User: The target is an OmpA/MotB-containing protein from Candidatus Thiomargarita nelsonii, possibly a single domain of it.

Target sequence: MENKRYAITEKGQILNKESLLLLYDKQQRERINRMIADCGWRNADSRLEGKGIFRNLTFDTGKATLTKFAKQQIKNLAAAFNKSLPSLIKLHGHTDSQGFRGISEPEENKRLNLKLSQQRAKAVKRELVAQGVYEKRIQIRGYGQSRPLVKENSVKAWAKNRRVEIESVD

Starting minibinder: SRRRQRRLVRRLESLLREMLKILARAAEGEASPDEIRRFRRIARRANRLLDAVLDSDDDRFDDRTVEAIEIAETLRALFRDR

Predicted structure:
């Protein structure tokens, strides 16, 4: 059932502390931080500050095509970016450590994973542009398998590593 | 127990939606003092519901419940009461 992918809000599938920073520009974050201060909420952990990054935009093995779920995540992020207008959006492409069918040489698998990671970042860029994000604000880089989010050799870890990370720079 | 968990999660989701609406208004400089006080009241209720969901006997959470927990924990960390 498609119900289990329904977010509480349009932005629910991208809400956590790191990604919350992507949803608001510098001025909006200052207003929220003023609300925090004015209401007597205390300590540095209560401030909305730091680097905004979303790490959970994932892909199927060997593919750079966007899943239906990934398209929804990108739509939500694009809506936020079209309001906040960050000066730069960085897309970081990644793969898991799995080799390609018929390729036994480790260096060839690394090269193919680098290319795949670049293609994943390009696919996300195309979708952001289709959603109205200005192309000149978007930079891409592929890392292949060199920067795993989870370092285990397991099906669950590989699923998390097959990803594009989306970072905003004010 | 699962029926009770569903009721808790639905109530938590309702409160989180209201909190996110007020937060969005605050981000635009449009939240009134009354709305900010309401946010505090709702946050306290949401924290109690979060604790009840986390204390439930069924520790397997579907994707919807995991999303609600993550949002609630994020807001609790940002808006911790004094």
């Amino acid at each position: 059932m498609e119900n289990k992918r329904y977010a509480i809000t349009e932005k629910g599938q991208i809400l956590n502390k790191e990604s919350l920073l992507l949803l608001y520009d510098k001025q909006q974050r200052e207003r929220i931080n003023r609300m925090i201060a004015d209401c007597g909420w205390r300590n540095a952990d209560s401030r909305l500050e730091g680097k905004g990054i979303f790490r959970n935009l994932t892909f199927d093995t060997g593919k750079a095509t966007l899943t239906k779920f990934a398209k929804q995540q990108i739509k939500n992020l694009a809506a936020a970016f079209n309001k906040s207008l960050p000066s730069l959006i960085k897309l970081h492409g990644h793969t898991d450590s799995q080799g390609f069918r018929g390729i036994s040489e480790p260096e060839e698998n690394k090269r193919l994973n680098l290319k795949l990671s670049q293609q994943r970042a390009k696919a996300v860029k195309r979708e952001l542009v289709a959603q109205g994000v200005y192309e000149k604000r978007i930079q891409i880089r592929g890392y292949g398998q060199s920067r795993p989010l989870v370092k285990e050799n397991s099906v669950k870890a590989w699923a998390k590593n097959r990803r594009v990370e989306i970072e905003s720079v004010d | 127990s699962r029926r009770r968990q569903r009721r808790l999660v639905r109530r938590l989701e309702s409160l989180l939606r209201e909190m996110l609406k007020i937060l969005a208004r605050a981000a635009e400089g449009e939240a009134s003092p009354d709305e900010i006080r309401r946010f505090r009241r709702i946050a306290r209720r949401a924290n109690r519901l979060l604790d009840a969901v986390l204390d439930s006997d069924d520790d397997r959470f579907d994707d919807r419940t995991v999303e609600a927990i993550e949002i609630a924990e994020t807001l609790r960390a940002l808006f911790r009461d004094r």

Expert: All structures and effects on binding described here are computed predictions, not measurements.

User: What does A26V/L78I do to the starting binder?

Expert: It gives a predicted gain and becomes the template for further mutations. In helix 1, A26 only grazes target R31 and M35, whereas valine rests against target I32 and M35. In helix 3, I78 keeps leucine's backbone hydrogen bond to target S46 and adds packing against K17 and L48. Both mutations plausibly improve the nonpolar fit, but their contributions cannot be separated.

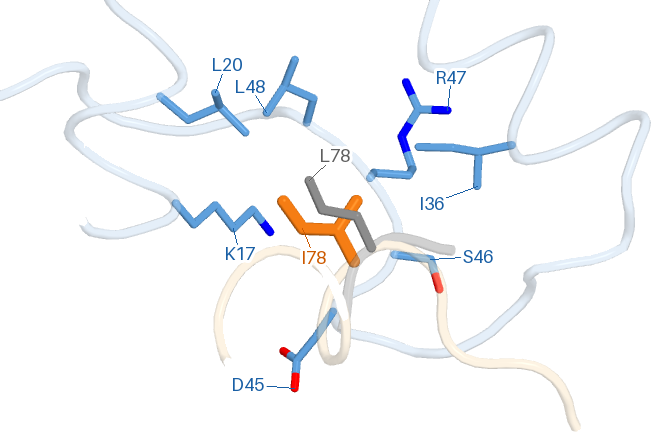
L78I is shown with the old side chain in gray, the new one in orange, and target residues including K17, S46 and L48 in blue. Here and below, any dashes link polar atoms that lie close in one sampled model; the text goes by what most predictions agree on, which may be fewer bonds.

User: How does F39Y/L75Y fare?

Expert: Predicted affinity falls, so the template stays. F39 in helix 2 lies against target W41, while tyrosine meets M35 instead, and binder R40 also loses W41. Position 75 in helix 3 makes only glancing contact with either side chain. Less packing around target W41 may explain the loss.

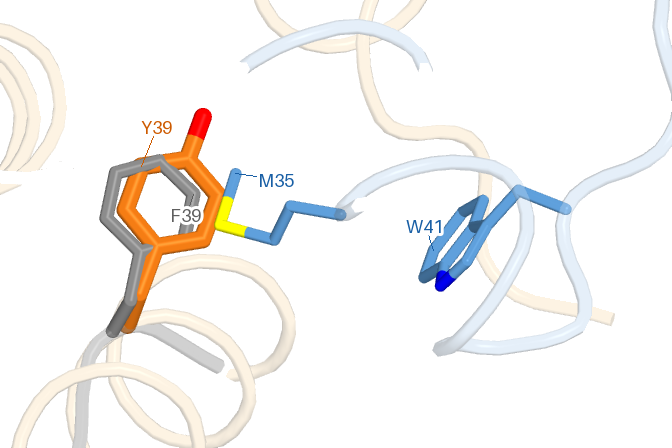
F39Y is shown beside target M35 and W41.

User: And I71T?

Expert: This mutant is a better predicted binder and becomes the template. I71 in helix 3 packs against target I8 and L15, while threonine just brushes Q13, I14 and L15. Farther along, binder A77 gains a backbone hydrogen bond to target N43, and binder I78 settles against target S46. A smaller, more polar residue may let the helix sit better along the target's loops.

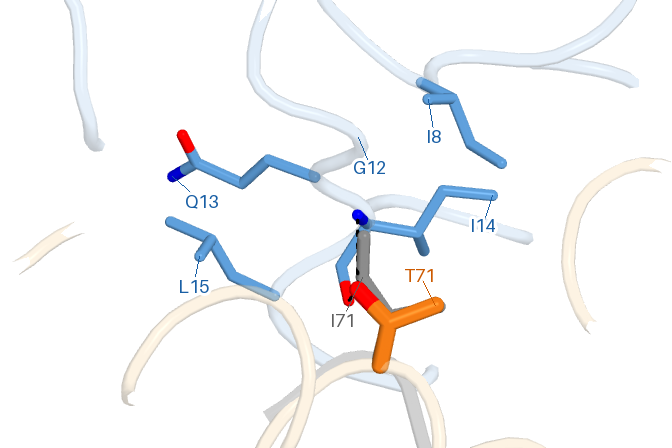
I71T appears with target I8, Q13, I14 and L15.

User: What happens with A27L?

Expert: Predicted binding is reduced, and the mutation is dropped. A27 in helix 1 nestles among target Y24, Q28 and I32, with a backbone hydrogen bond to R31. With leucine, the binder docks differently, placing this residue against target K17, S46, R47 and L48. The original site probably has room for little more than a methyl group.

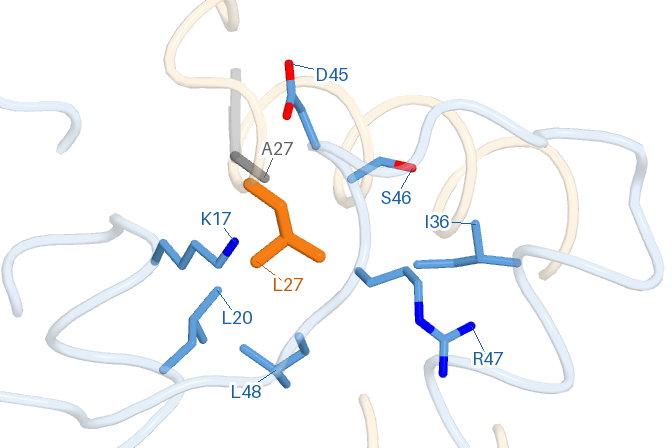
A27L is shown near target K17, S46, R47 and L48, with the old binder overlaid on the new pose.

User: What about I36F in the binder?

Expert: It causes a large predicted loss and is discarded. Binder I36 in helix 2 contacts target M35, but the mutant has no reliably modelled binding position. A rigid aromatic ring may be too bulky here, although there are no new contacts to confirm that.

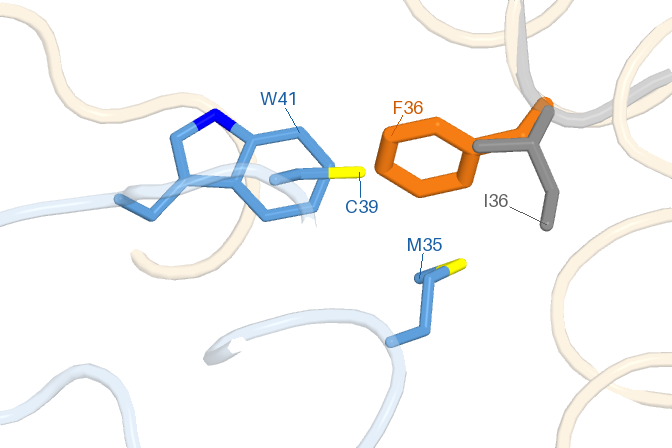
I36F is overlaid on the earlier design's pose, beside target M35, C39 and W41.

User: How does L16I/A77L compare with the template?

Expert: Predicted binding is unchanged, so neither mutation is kept. L16 in helix 1 only skims target I8, and isoleucine makes no consistent contact. In helix 3, L77 packs against target D45 in place of alanine's backbone bond to N43, while binder F39 gains target M35. These small changes may offset one another.

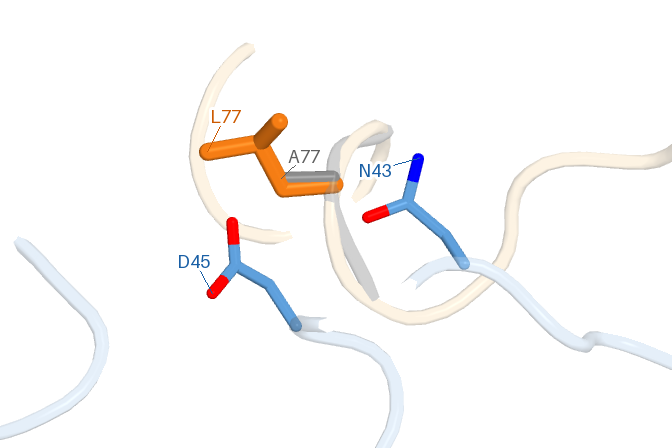
A77L is shown with target N43 and D45.

User: What is the effect of F39V/D81V?

Expert: Predicted affinity falls sharply, and the template stands. Binder F39 packs against target W41, and D81, in the binder's tail, hydrogen-bonds to the same tryptophan. Neither valine holds a steady contact, and the backbone bonds to target N43 and S46 disappear too. Valine likely lacks the reach of the ring, and its side chain cannot hydrogen-bond, but which mutation costs more is unresolved.

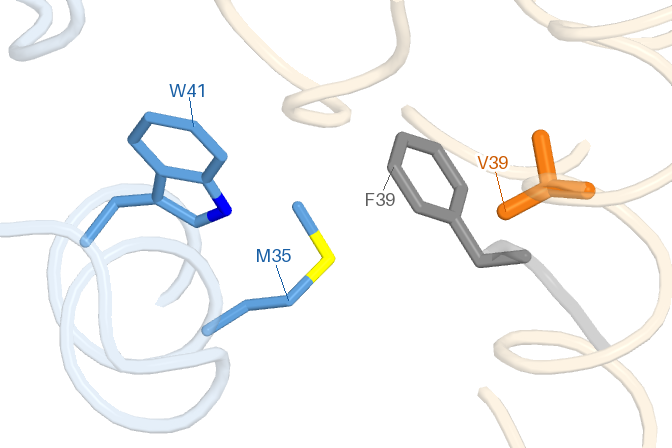
F39V appears beside target M35 and W41.

User: And E67W/F79L?

Expert: The pair is predicted to be deleterious and is left out. F79 in helix 3 fits against target I32, M35, I36 and W41, with a backbone hydrogen bond to W41. Leucine retains only the W41 packing. Position 67, in the same helix, touches the target lightly before and after. Leucine may underfill the hydrophobic patch, though it is not tested alone.

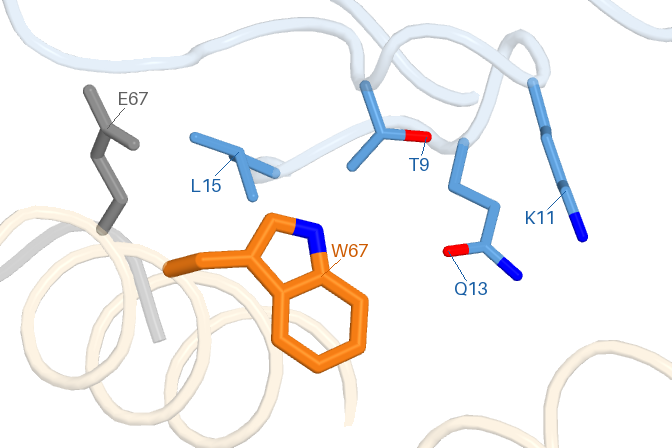
E67W is shown near target T9, K11, Q13 and L15.

User: What does E70H/R82Y do?

Expert: It makes a poorer predicted binder, which is not retained. In helix 3, E70 grazes target I14 and L15, and histidine packs more fully against L15. At the binder's end, tyrosine loses arginine's faint contact with target R42. These contacts do not clearly explain the decline.

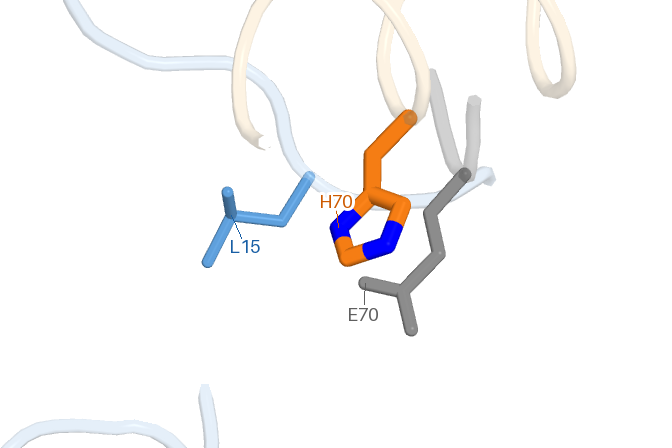
E70H is shown next to target L15.

User: What about A77L alone?

Expert: It is predicted to be neutral, and the template keeps alanine. Here leucine preserves the backbone bond to target N43 and adds packing against D45. A nonpolar group may gain little beside a charged aspartate. The result also suggests that L16I has little effect in the earlier pair.

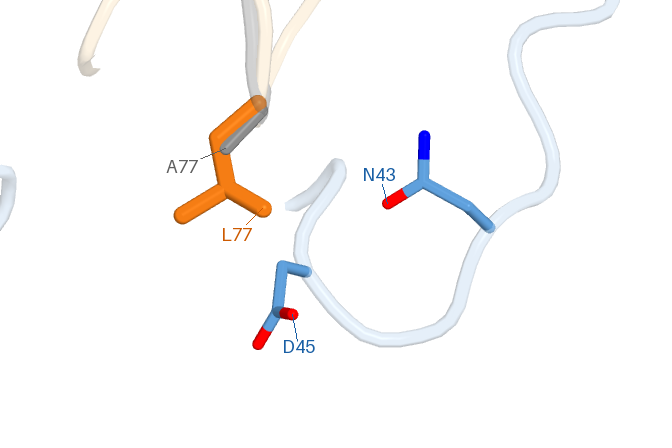
A77L appears alongside target N43 and D45.

User: How does I78V fare?

Expert: Predicted binding is reduced, so isoleucine stays. Valine maintains the backbone hydrogen bond to target S46 but no longer packs against that residue. It is one carbon smaller, which suggests that filling this space matters in addition to the backbone bond.

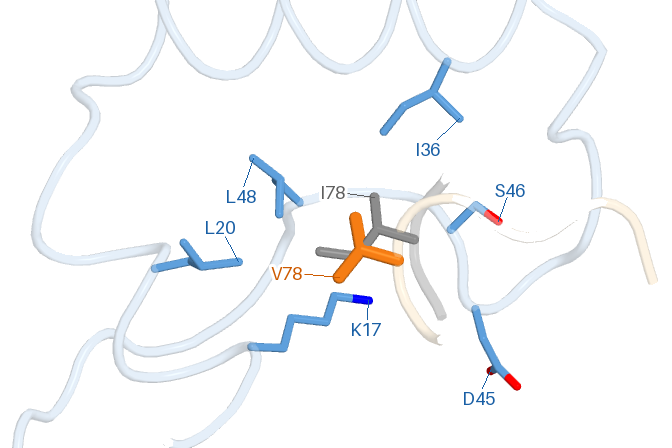
I78V is shown among target residues including K17, S46 and L48.

User: What happens with L20M/F79W?

Expert: The result is a large predicted loss, and both mutations are dropped. Binder position 20 in helix 1 switches from target Y6 to L15. W79 still meets target I36 and W41, but loses I32, M35 and the backbone bond to W41. The larger ring may fit this patch poorly, although the methionine could also contribute.

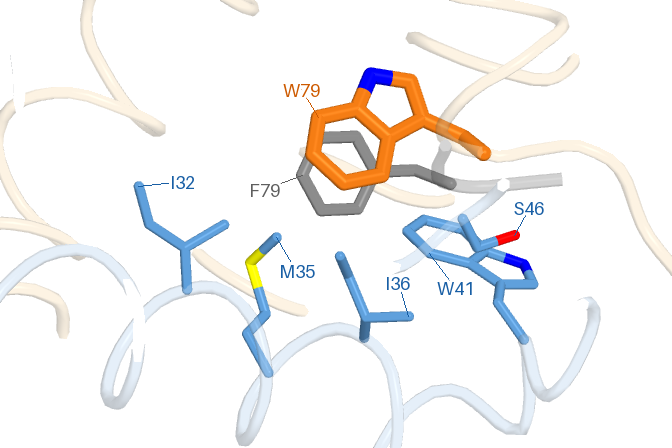
F79W is shown with target I32, M35, I36 and W41.

User: And E28P/I78L?

Expert: This mutant is a far poorer predicted binder and is set aside. In the template, E28 in helix 1 forms a hydrogen bond with target Q28 and a salt bridge with K83, while binder I78 engages target S46. The mutant cannot be placed on the target with confidence. Proline removes the charge and can distort a helix, and the starting binder docks with L78, so E28P is the likelier cause, though it is not isolated.

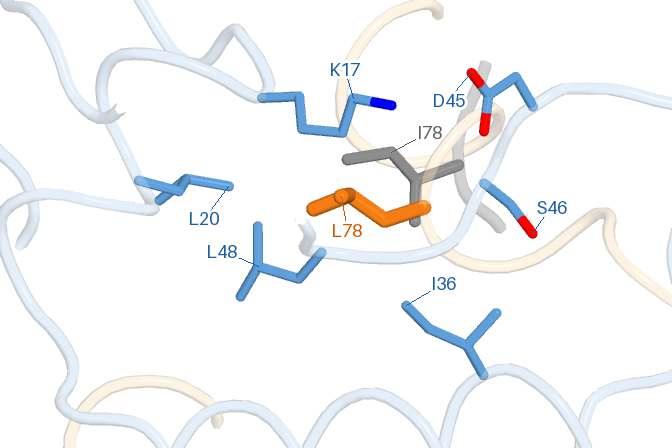
I78L appears with target K17, D45, S46 and L48.

User: What is the effect of D63T/R80G?

Expert: Predicted affinity rises, making this the new template. Position 63 in helix 3 has no stable target contact before or after. In the tail, R80 only brushes target W41, whereas glycine makes a backbone hydrogen bond to N43. Binder E67 also gains packing against target L15, while binder I78 loses its packing against target S46. Glycine's flexibility may help the tail approach, but an indirect effect of D63T remains possible.

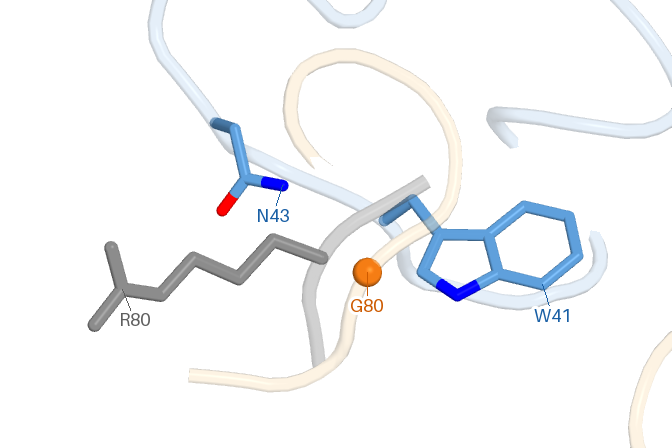
R80G is shown beside target W41 and N43.

User: How does A27Q compare?

Expert: It is predicted to be strongly deleterious, and alanine stays. The fit of A27 against target Y24, Q28 and I32 gives way to a complex with no dependable arrangement. Since polar glutamine and nonpolar leucine both lose, size is probably the shared problem.

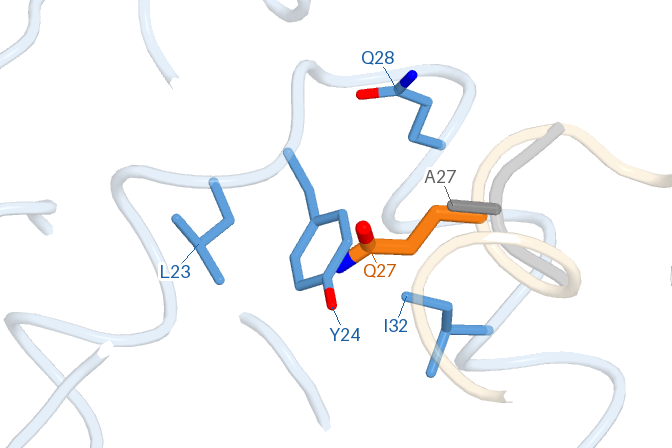
A27Q is overlaid on the earlier design's pose, near target Y24, Q28 and I32.

User: What does E70D do?

Expert: Predicted binding is greatly reduced, so the template keeps glutamate. Both side chains pack against target L15, but binder I78 loses target L48, and the tail loses its hydrogen bonds to target N43 and W41. The charge is the same, so aspartate's shorter reach or weaker helix preference may shift helix 3 and the tail. The local contact alone does not explain it.

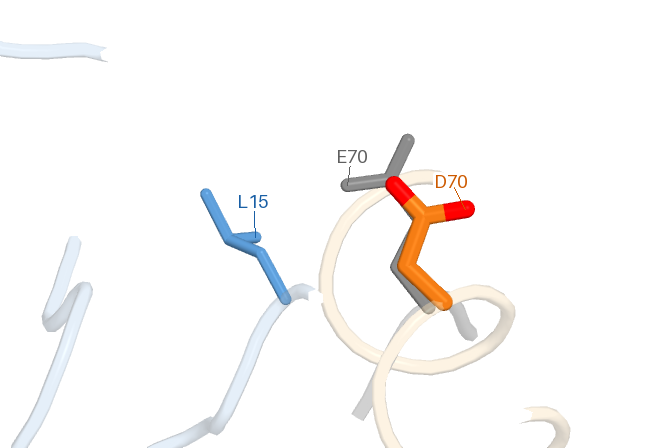
E70D appears next to target L15.

User: And A27E/E70M?

Expert: Predicted affinity falls steeply, and the pair is not adopted. In the template, A27 sits against target Y24, Q28 and I32, and E70 against target L15, but no trustworthy placement emerges for the mutant. Crowding at position 27 would agree with the other substitutions there, while the effect of E70M is unknown.

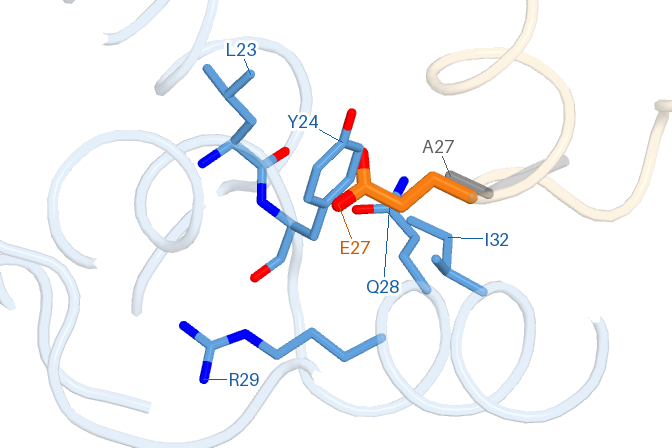
A27E is overlaid on the earlier design's pose, near target Y24, Q28, R29 and I32.

User: Which design is best overall?

Expert: The template carrying A26V/D63T/I71T/L78I/R80G is a far better predicted binder than the start, and its interface is modelled with confidence.

Final sequence: SRRRQRRLVRRLESLLREMLKILARVAEGEASPDEIRRFRRIARRANRLLDAVLDSDDDRFDTRTVEAIETAETLRAIFGDR

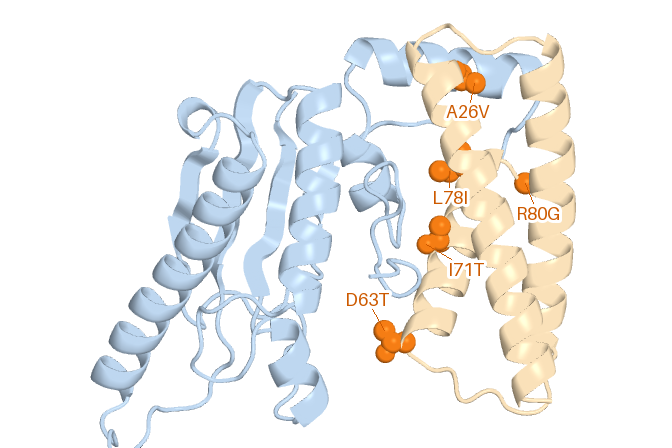
The final complex is shown with the target in pale blue, the binder in pale orange, and side chains that differ from the start as orange spheres.

User: What does this target want from a binder?

Expert: The predictions favor closely fitted nonpolar side chains over target I32, M35, I36 and W41. The binder supplies valine at 26, isoleucine at 36 and phenylalanines at 39 and 79, with a small alanine at 27 against the target's helix and isoleucine at 78 against target K17 and L48.

Around this core, they favor polar contacts. Binder T71 and T74 hydrogen-bond to the backbone of target I14 and L15, and binder E28 bonds to target Q28. Glutamate suits position 70, and a tail with G80 and D81 reaches target N43 and W41.

The predictions argue against enlarging binder A27, placing phenylalanine at 36, or shortening E70 or I78, and leucine at 77 adds no clear benefit. Replacing either phenylalanine or putting proline at 28 also looks unfavorable, though that evidence comes only from paired mutations.